Biochemist: How does a small helical binder cover a patch of hydrophobic side chains while accommodating the charges around it? That is the problem at this site on a YlxQ family RNA-binding protein from Bacillales.

The target sequence is: MKKQSNWESILGLAQRAGKIISGEELVVREIRRKKARLVLLAGDASENTKKKITDKAHYYKVPVVFVDNRASLGHAIGKEHRVTAAVLDEGFANKLIAILGQ

The starting binder is: DEYFSKETLEEIKEDLEKFLENLAKEADSPEEFLNEAYSMIEFIYELMVKEKKFDASPEELYEFFKEAYEFAKRLKEEIEKKQ

Structural biologist: The target presents Ile10, Leu13, Ala17 and Phe92, bordered by the basic Arg16, Lys19 and Lys95 and the acidic Asp89. The binder meets them mainly with its first two helices. All structures here are computer models, and every effect on binding is a prediction from evaluating them, with nothing measured. Each candidate is compared with the baseline, the best design up to that point.

Biochemist: What does F43T do in the binder's second helix?

Structural biologist: It is predicted to be helpful and enters the baseline. Threonine reaches the same target residues as phenylalanine: Gly91, Phe92 and Lys95. Nearby, binder Leu47 shifts from target Phe92 to Lys19, and binder Ile44 and Phe19 each lose a contact. A smaller side chain may sit more comfortably against the exposed backbone at target Gly91.

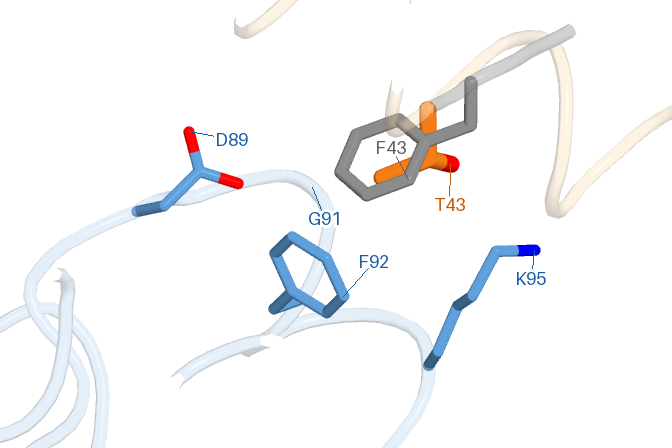
Binder F43T beside target Asp89, Gly91, Phe92 and Lys95, with the old side chain gray, the new one orange and target residues blue. Only one of the repeated predictions is pictured each time, with dashes for its possible hydrogen bonds; the text counts only contacts that most of the models share.

Biochemist: And I12V, in the first helix?

Structural biologist: A large predicted loss. Binder Ile12 rests against target Arg16, whose side chain offers a hydrocarbon stretch below its charged tip. Valine is only one carbon smaller, yet the complex can no longer be modelled reliably.

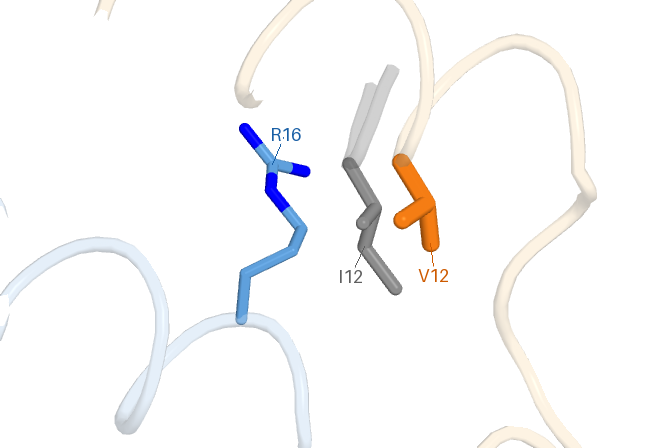
Binder I12V next to target Arg16.

Biochemist: Suppose F4Y, in the binder's opening loop, comes with T43F.

Structural biologist: That candidate is expected to be a weaker binder. Tyr4 keeps the contact with target Ala17 and adds a hydrogen bond to its backbone, while Phe43 touches the same residues as threonine. The earlier result at 43 makes the returning ring a likely culprit, leaving tyrosine's own effect unknown.

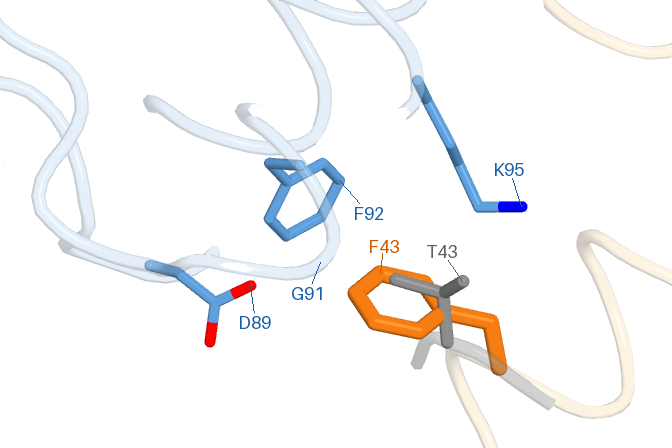
Binder T43F with target Asp89, Gly91, Phe92 and Lys95.

Biochemist: What about M40F?

Structural biologist: It is strongly disfavored by the calculation. Binder Met40, in the second helix, lies against target Ile10, Leu13 and Lys95, and with phenylalanine no dependable arrangement emerges. Perhaps a rigid ring cannot follow a surface that flexible methionine can.

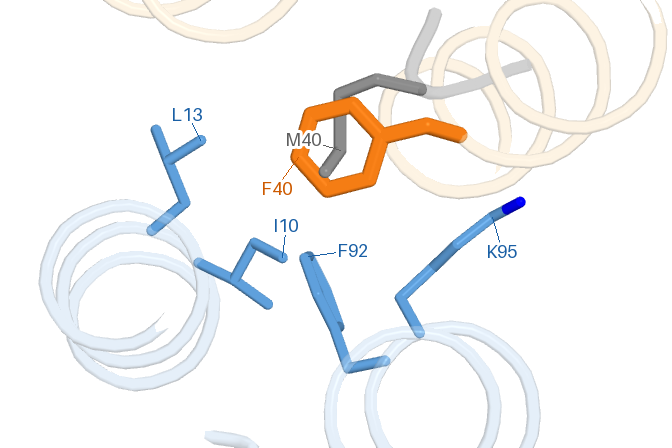
Binder M40F among target Ile10, Leu13, Phe92 and Lys95.

Biochemist: How does E26W fare, toward the end of the first helix?

Structural biologist: It is predicted to destabilize the complex. Binder Glu26 only grazes target Met1, Lys2 and Asn6, whereas tryptophan leans on Lys2. That may be poor compensation for putting a large hydrophobic ring on a polar edge.

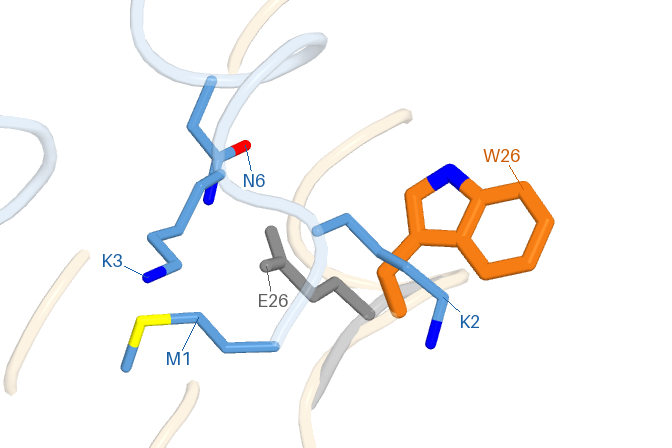
Binder E26W near target Met1, Lys2, Lys3 and Asn6.

Biochemist: Take N22Q together with M40I.

Structural biologist: The pair is predicted to be harmful. Binder residue 22 trades a faint contact with target Ser9 for one with Ser5. Ile40 touches target Phe92 and Lys95 but gives up Ile10 and Leu13. Losing that hydrophobic coverage could matter, although neighboring contacts also shift and the mutations are not separated.

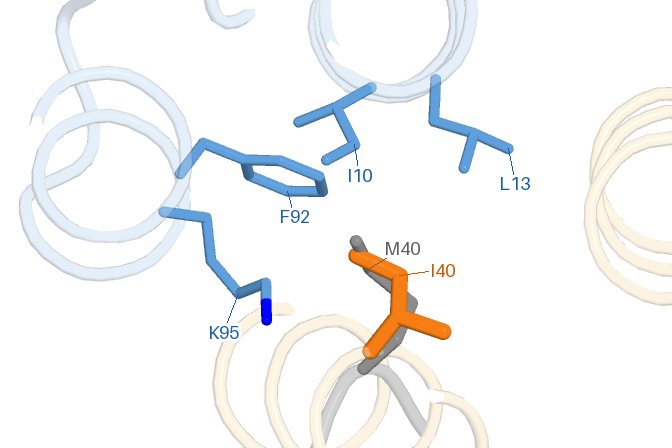
Binder M40I with target Ile10, Leu13, Phe92 and Lys95.

Biochemist: Binder Leu16, in the first helix, just brushes target Leu13. What happens with L16T?

Structural biologist: The calculation strongly disfavors it, and the binder's placement becomes uncertain. So light a contact hardly explains that. Leucine may also support the binder's own fold, which a smaller, polar residue less suited to helices could unsettle.

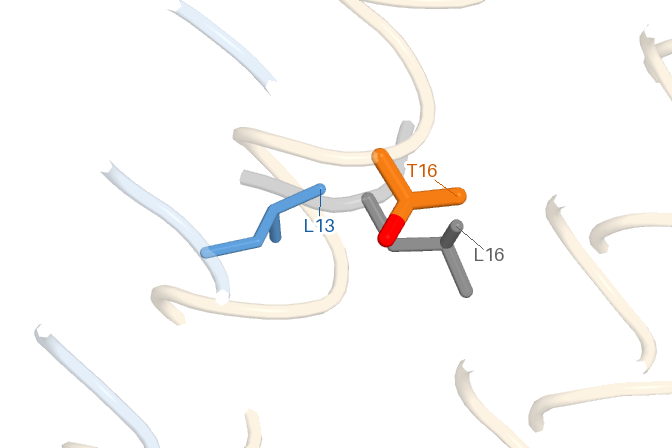
Binder L16T beside target Leu13.

Biochemist: L47I only moves a branch in the side chain. Does that register?

Structural biologist: Yes, as a predicted gain, and it is carried forward. In the baseline, binder Leu47 contacts just target Lys19. Isoleucine keeps that and adds Asp89 and Phe92, so branching closer to the backbone seems to fit this part of the surface better.

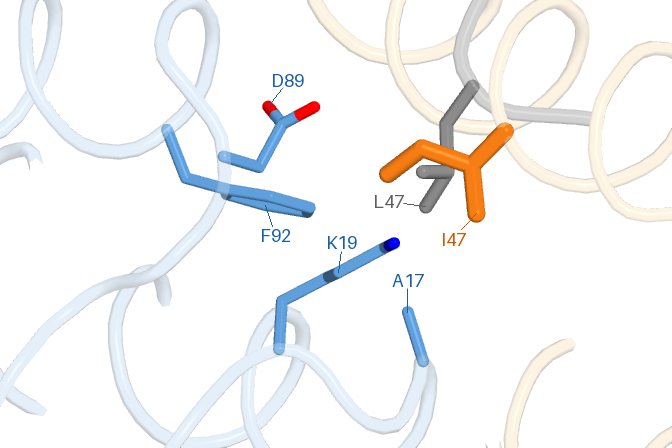
Binder L47I amid target Ala17, Lys19, Asp89 and Phe92.

Biochemist: What comes of L23F with E26S?

Structural biologist: A much weaker binder is expected. Both first-helix residues skim the start of the target chain, Leu23 at Met1 and Glu26 at Met1 and Lys2. The candidate has no trustworthy bound structure, and those slight contacts cannot tell us which mutation is responsible.

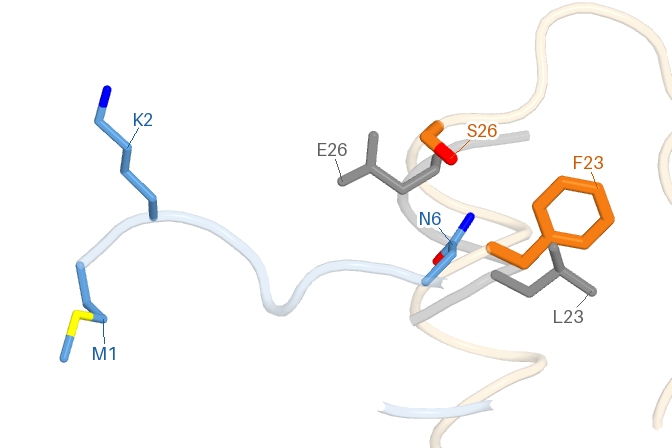
Binder E26S and L23F near target Met1, Lys2 and Asn6.

Biochemist: And N22K with L23M, in the same region?

Structural biologist: They are predicted to be very harmful. Binder Lys22 lies against target Ser5, where asparagine had grazed Ser9, and Met23 loses leucine's light touch on Met1. Contacts actually appear elsewhere, with target Leu13, Arg16 and Ala17, so the contacts leave this loss unexplained.

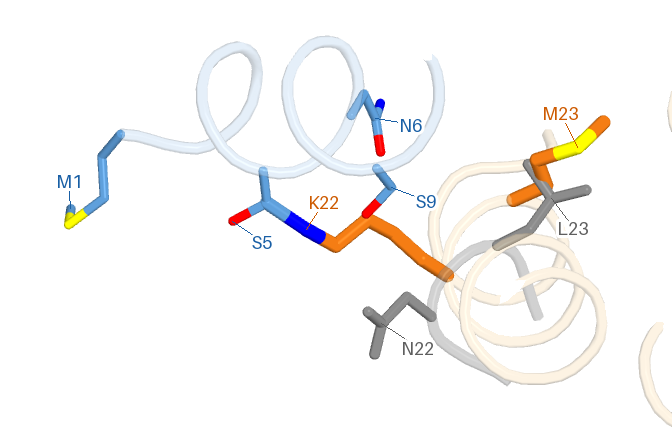
Binder N22K and L23M with target Met1, Ser5, Asn6 and Ser9.

Biochemist: How about F4K combined with I47L?

Structural biologist: That is a large predicted loss, with no convincing model of the complex. It removes the binder ring that covers target Ala17 and the isoleucine spanning Lys19, Asp89 and Phe92. Leucine is already the less favored option at 47, and a new lysine near this basic patch may add to the cost.

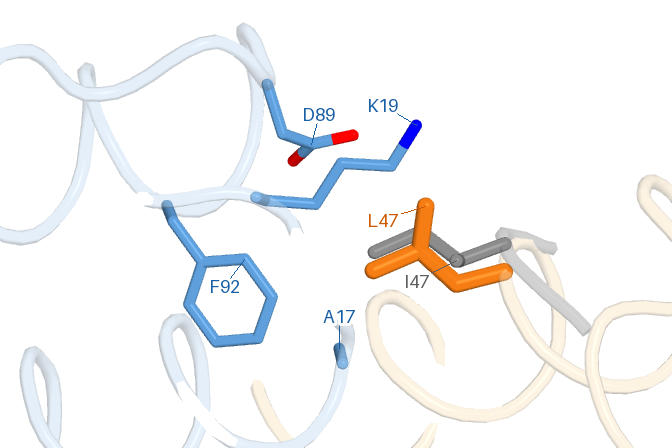
Binder I47L beside target Ala17, Lys19, Asp89 and Phe92.

Biochemist: What if I47L comes with E51Q instead?

Structural biologist: The calculation disfavors that pair. Binder Leu47 keeps target Lys19 and Phe92 but exchanges Asp89 for Ala17. Neutral Gln51, farther along the second helix, cannot make glutamate's salt bridge to target Lys19. The leucine could account for the loss alone, so we cannot conclude that the bridge matters.

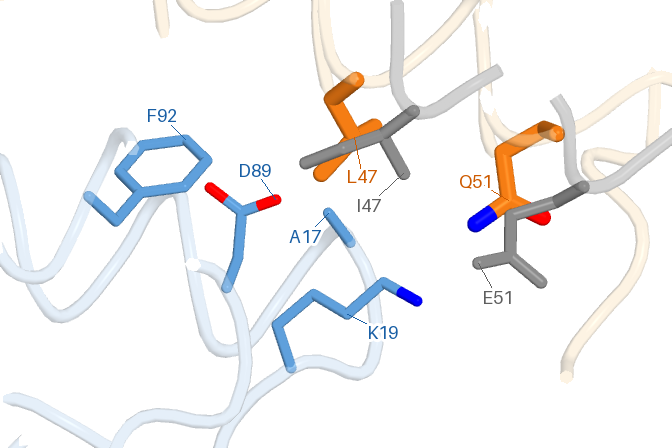
Binder I47L and E51Q with target Ala17, Lys19, Asp89 and Phe92.

Biochemist: Consider F19Y in the first helix and E46R in the second.

Structural biologist: Together they are predicted to stabilize the complex, and both join the baseline. Binder Tyr19 retains the ring's contacts with target Ile10 and Leu13 and extends to Ser9. Glu46 had no consistent partner, whereas Arg46 forms a salt bridge with target Asp89. Binder Ile47 also picks up target Ala17. Both mutations make chemical sense, but neither can be credited alone.

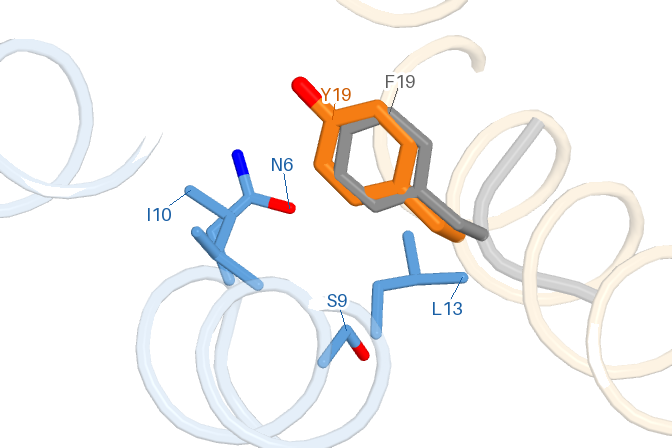
Binder F19Y against target Asn6, Ser9, Ile10 and Leu13.

Biochemist: What do E51S and K53R do?

Structural biologist: This candidate is expected to be a stronger binder and becomes the baseline. Binder Ser51 gives up the salt bridge to target Lys19, and residue 53, in the following loop, has no lasting target contact as either lysine or arginine. The contacts do not explain the gain, but that bridge appears dispensable here.

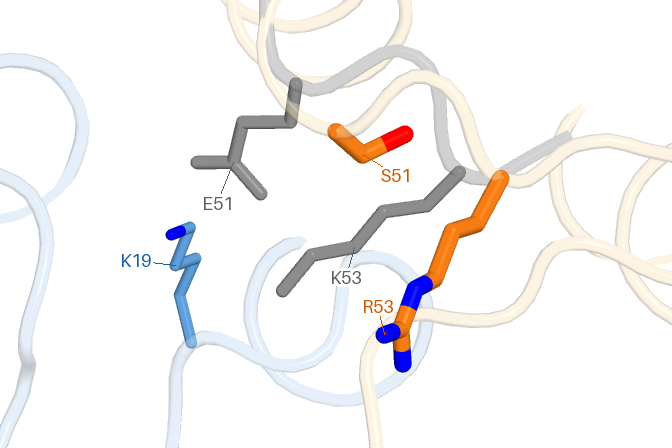
Binder E51S and K53R with target Lys19.

Biochemist: And I79K, in the binder's third helix?

Structural biologist: It is predicted to be harmless, with essentially no change, so the baseline keeps isoleucine. Neither side chain engages the target, which probably explains why the new charge matters so little.

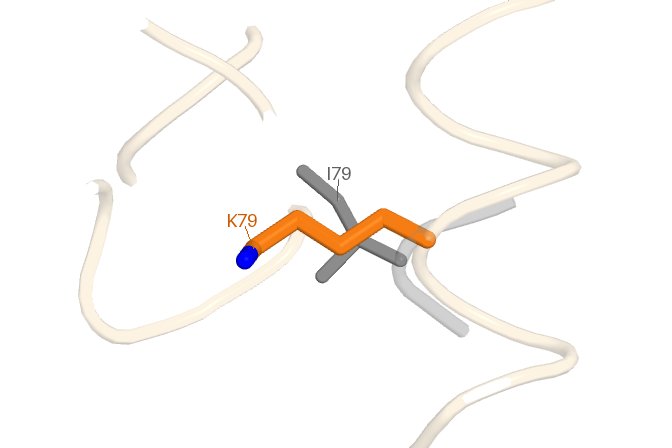
Binder I79K, with no target residue close enough to be drawn.

Biochemist: What is the effect of D15M with I44Y?

Structural biologist: They are predicted to destabilize the complex severely. Binder Met15 touches target Gly12, Leu13 and Arg16 but loses aspartate's salt bridge to Arg16. Where Ile44 brushed target Leu13 and Phe92, tyrosine presses on both and on Ala17, and hydrogen-bonds to the backbone of Leu13 and Ala17. Meanwhile, binder Glu11 stops packing against target Arg16, and Thr43 against Gly91. The lost charge pair, crowding by the ring, or both may outweigh the new contacts.

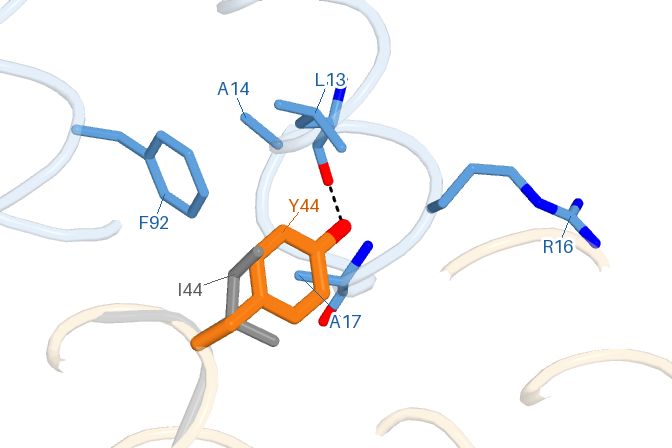
Binder I44Y among target Leu13, Ala14, Arg16, Ala17 and Phe92.

Biochemist: Does T8N make a difference?

Structural biologist: It is predicted to be harmful. Threonine and asparagine at this first-helix position both make only glancing contact with target Arg16, so the interface offers no clear reason.

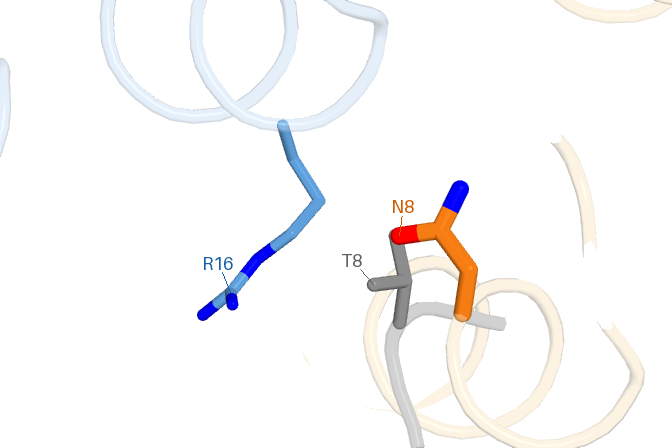
Binder T8N near target Arg16.

Biochemist: How does I12V behave on the present baseline?

Structural biologist: Again, a far weaker binder is expected. This time the model shows binder Val12 still against target Arg16, and binder Ile44 gains a contact with target Leu13. Isoleucine's extra carbon may improve the fit or support the binder's helix packing, but the contacts do not settle it.

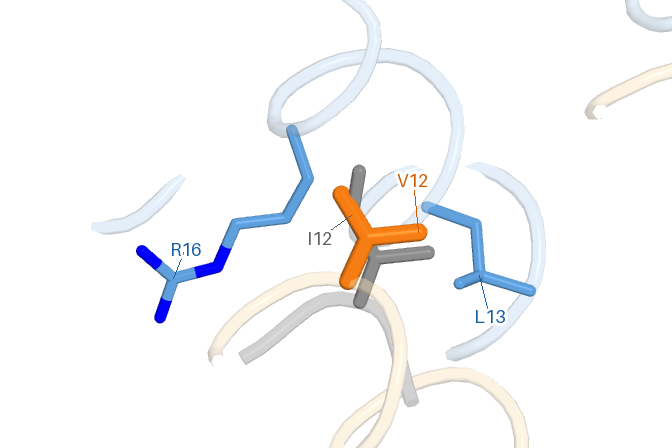
Binder I12V with target Leu13 and Arg16.

Biochemist: And Y19Q?

Structural biologist: It is strongly disfavored by the calculation. Binder Tyr19 covers target Ser9, Ile10 and Leu13, and with glutamine the binding geometry is unresolved. Both phenylalanine and tyrosine pack here, suggesting that a broad ring supplies something a polar amide cannot.

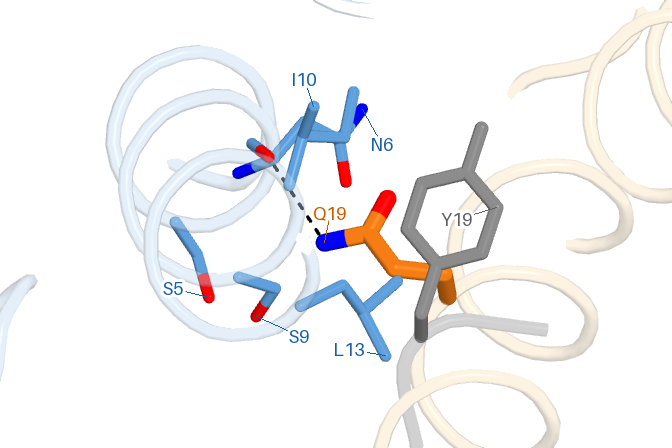
Binder Y19Q beside target Ser5, Asn6, Ser9, Ile10 and Leu13.

Biochemist: Which design comes out best overall?

Structural biologist: The one carrying F19Y, F43T, E46R, L47I, E51S and K53R. It is expected to be a much stronger binder than the starting design, and its interface is modelled with confidence.

Its sequence is: DEYFSKETLEEIKEDLEKYLENLAKEADSPEEFLNEAYSMIETIYRIMVKSKRFDASPEELYEFFKEAYEFAKRLKEEIEKKQ

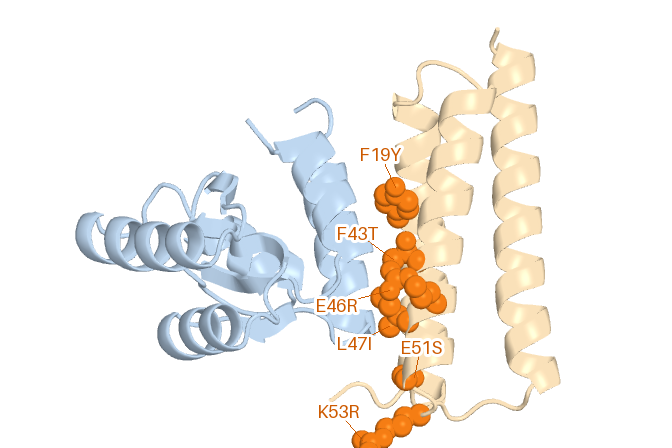
The whole final complex, with the target pale blue, the binder pale orange and side chains that differ from the start as orange spheres.

Biochemist: So what does this target want from a binder?

Structural biologist: The predictions favor closely fitted hydrophobic side chains over target Ile10, Leu13, Ala17 and Phe92. On the binder, that means an aromatic ring at 19, leucine at 16, flexible methionine at 40, small threonine at 43 and isoleucine at 47, with Phe4 covering target Ala17. Binder Ile12 should stay against target Arg16.

Around that center, the favored design matches charges. Binder Glu11 and Asp15 pair with target Arg16, Glu2 with Lys19, Glu36 with Lys95, and Arg46 with Asp89, while binder Ser39 hydrogen-bonds to target Lys95. None of these is tested in isolation, and the salt bridge from binder position 51 is not required.

The calculations argue against shrinking binder residues 12 or 16, putting glutamine at 19 or asparagine at 8, and placing the tested rings at 26, 40 or 43. The paired mutations involving 4, 15, 22, 23 and 44 also call for caution, though their individual effects are unknown. Added contacts often accompany a predicted loss here, so the fit of a side chain seems a better guide than how much of the target it touches.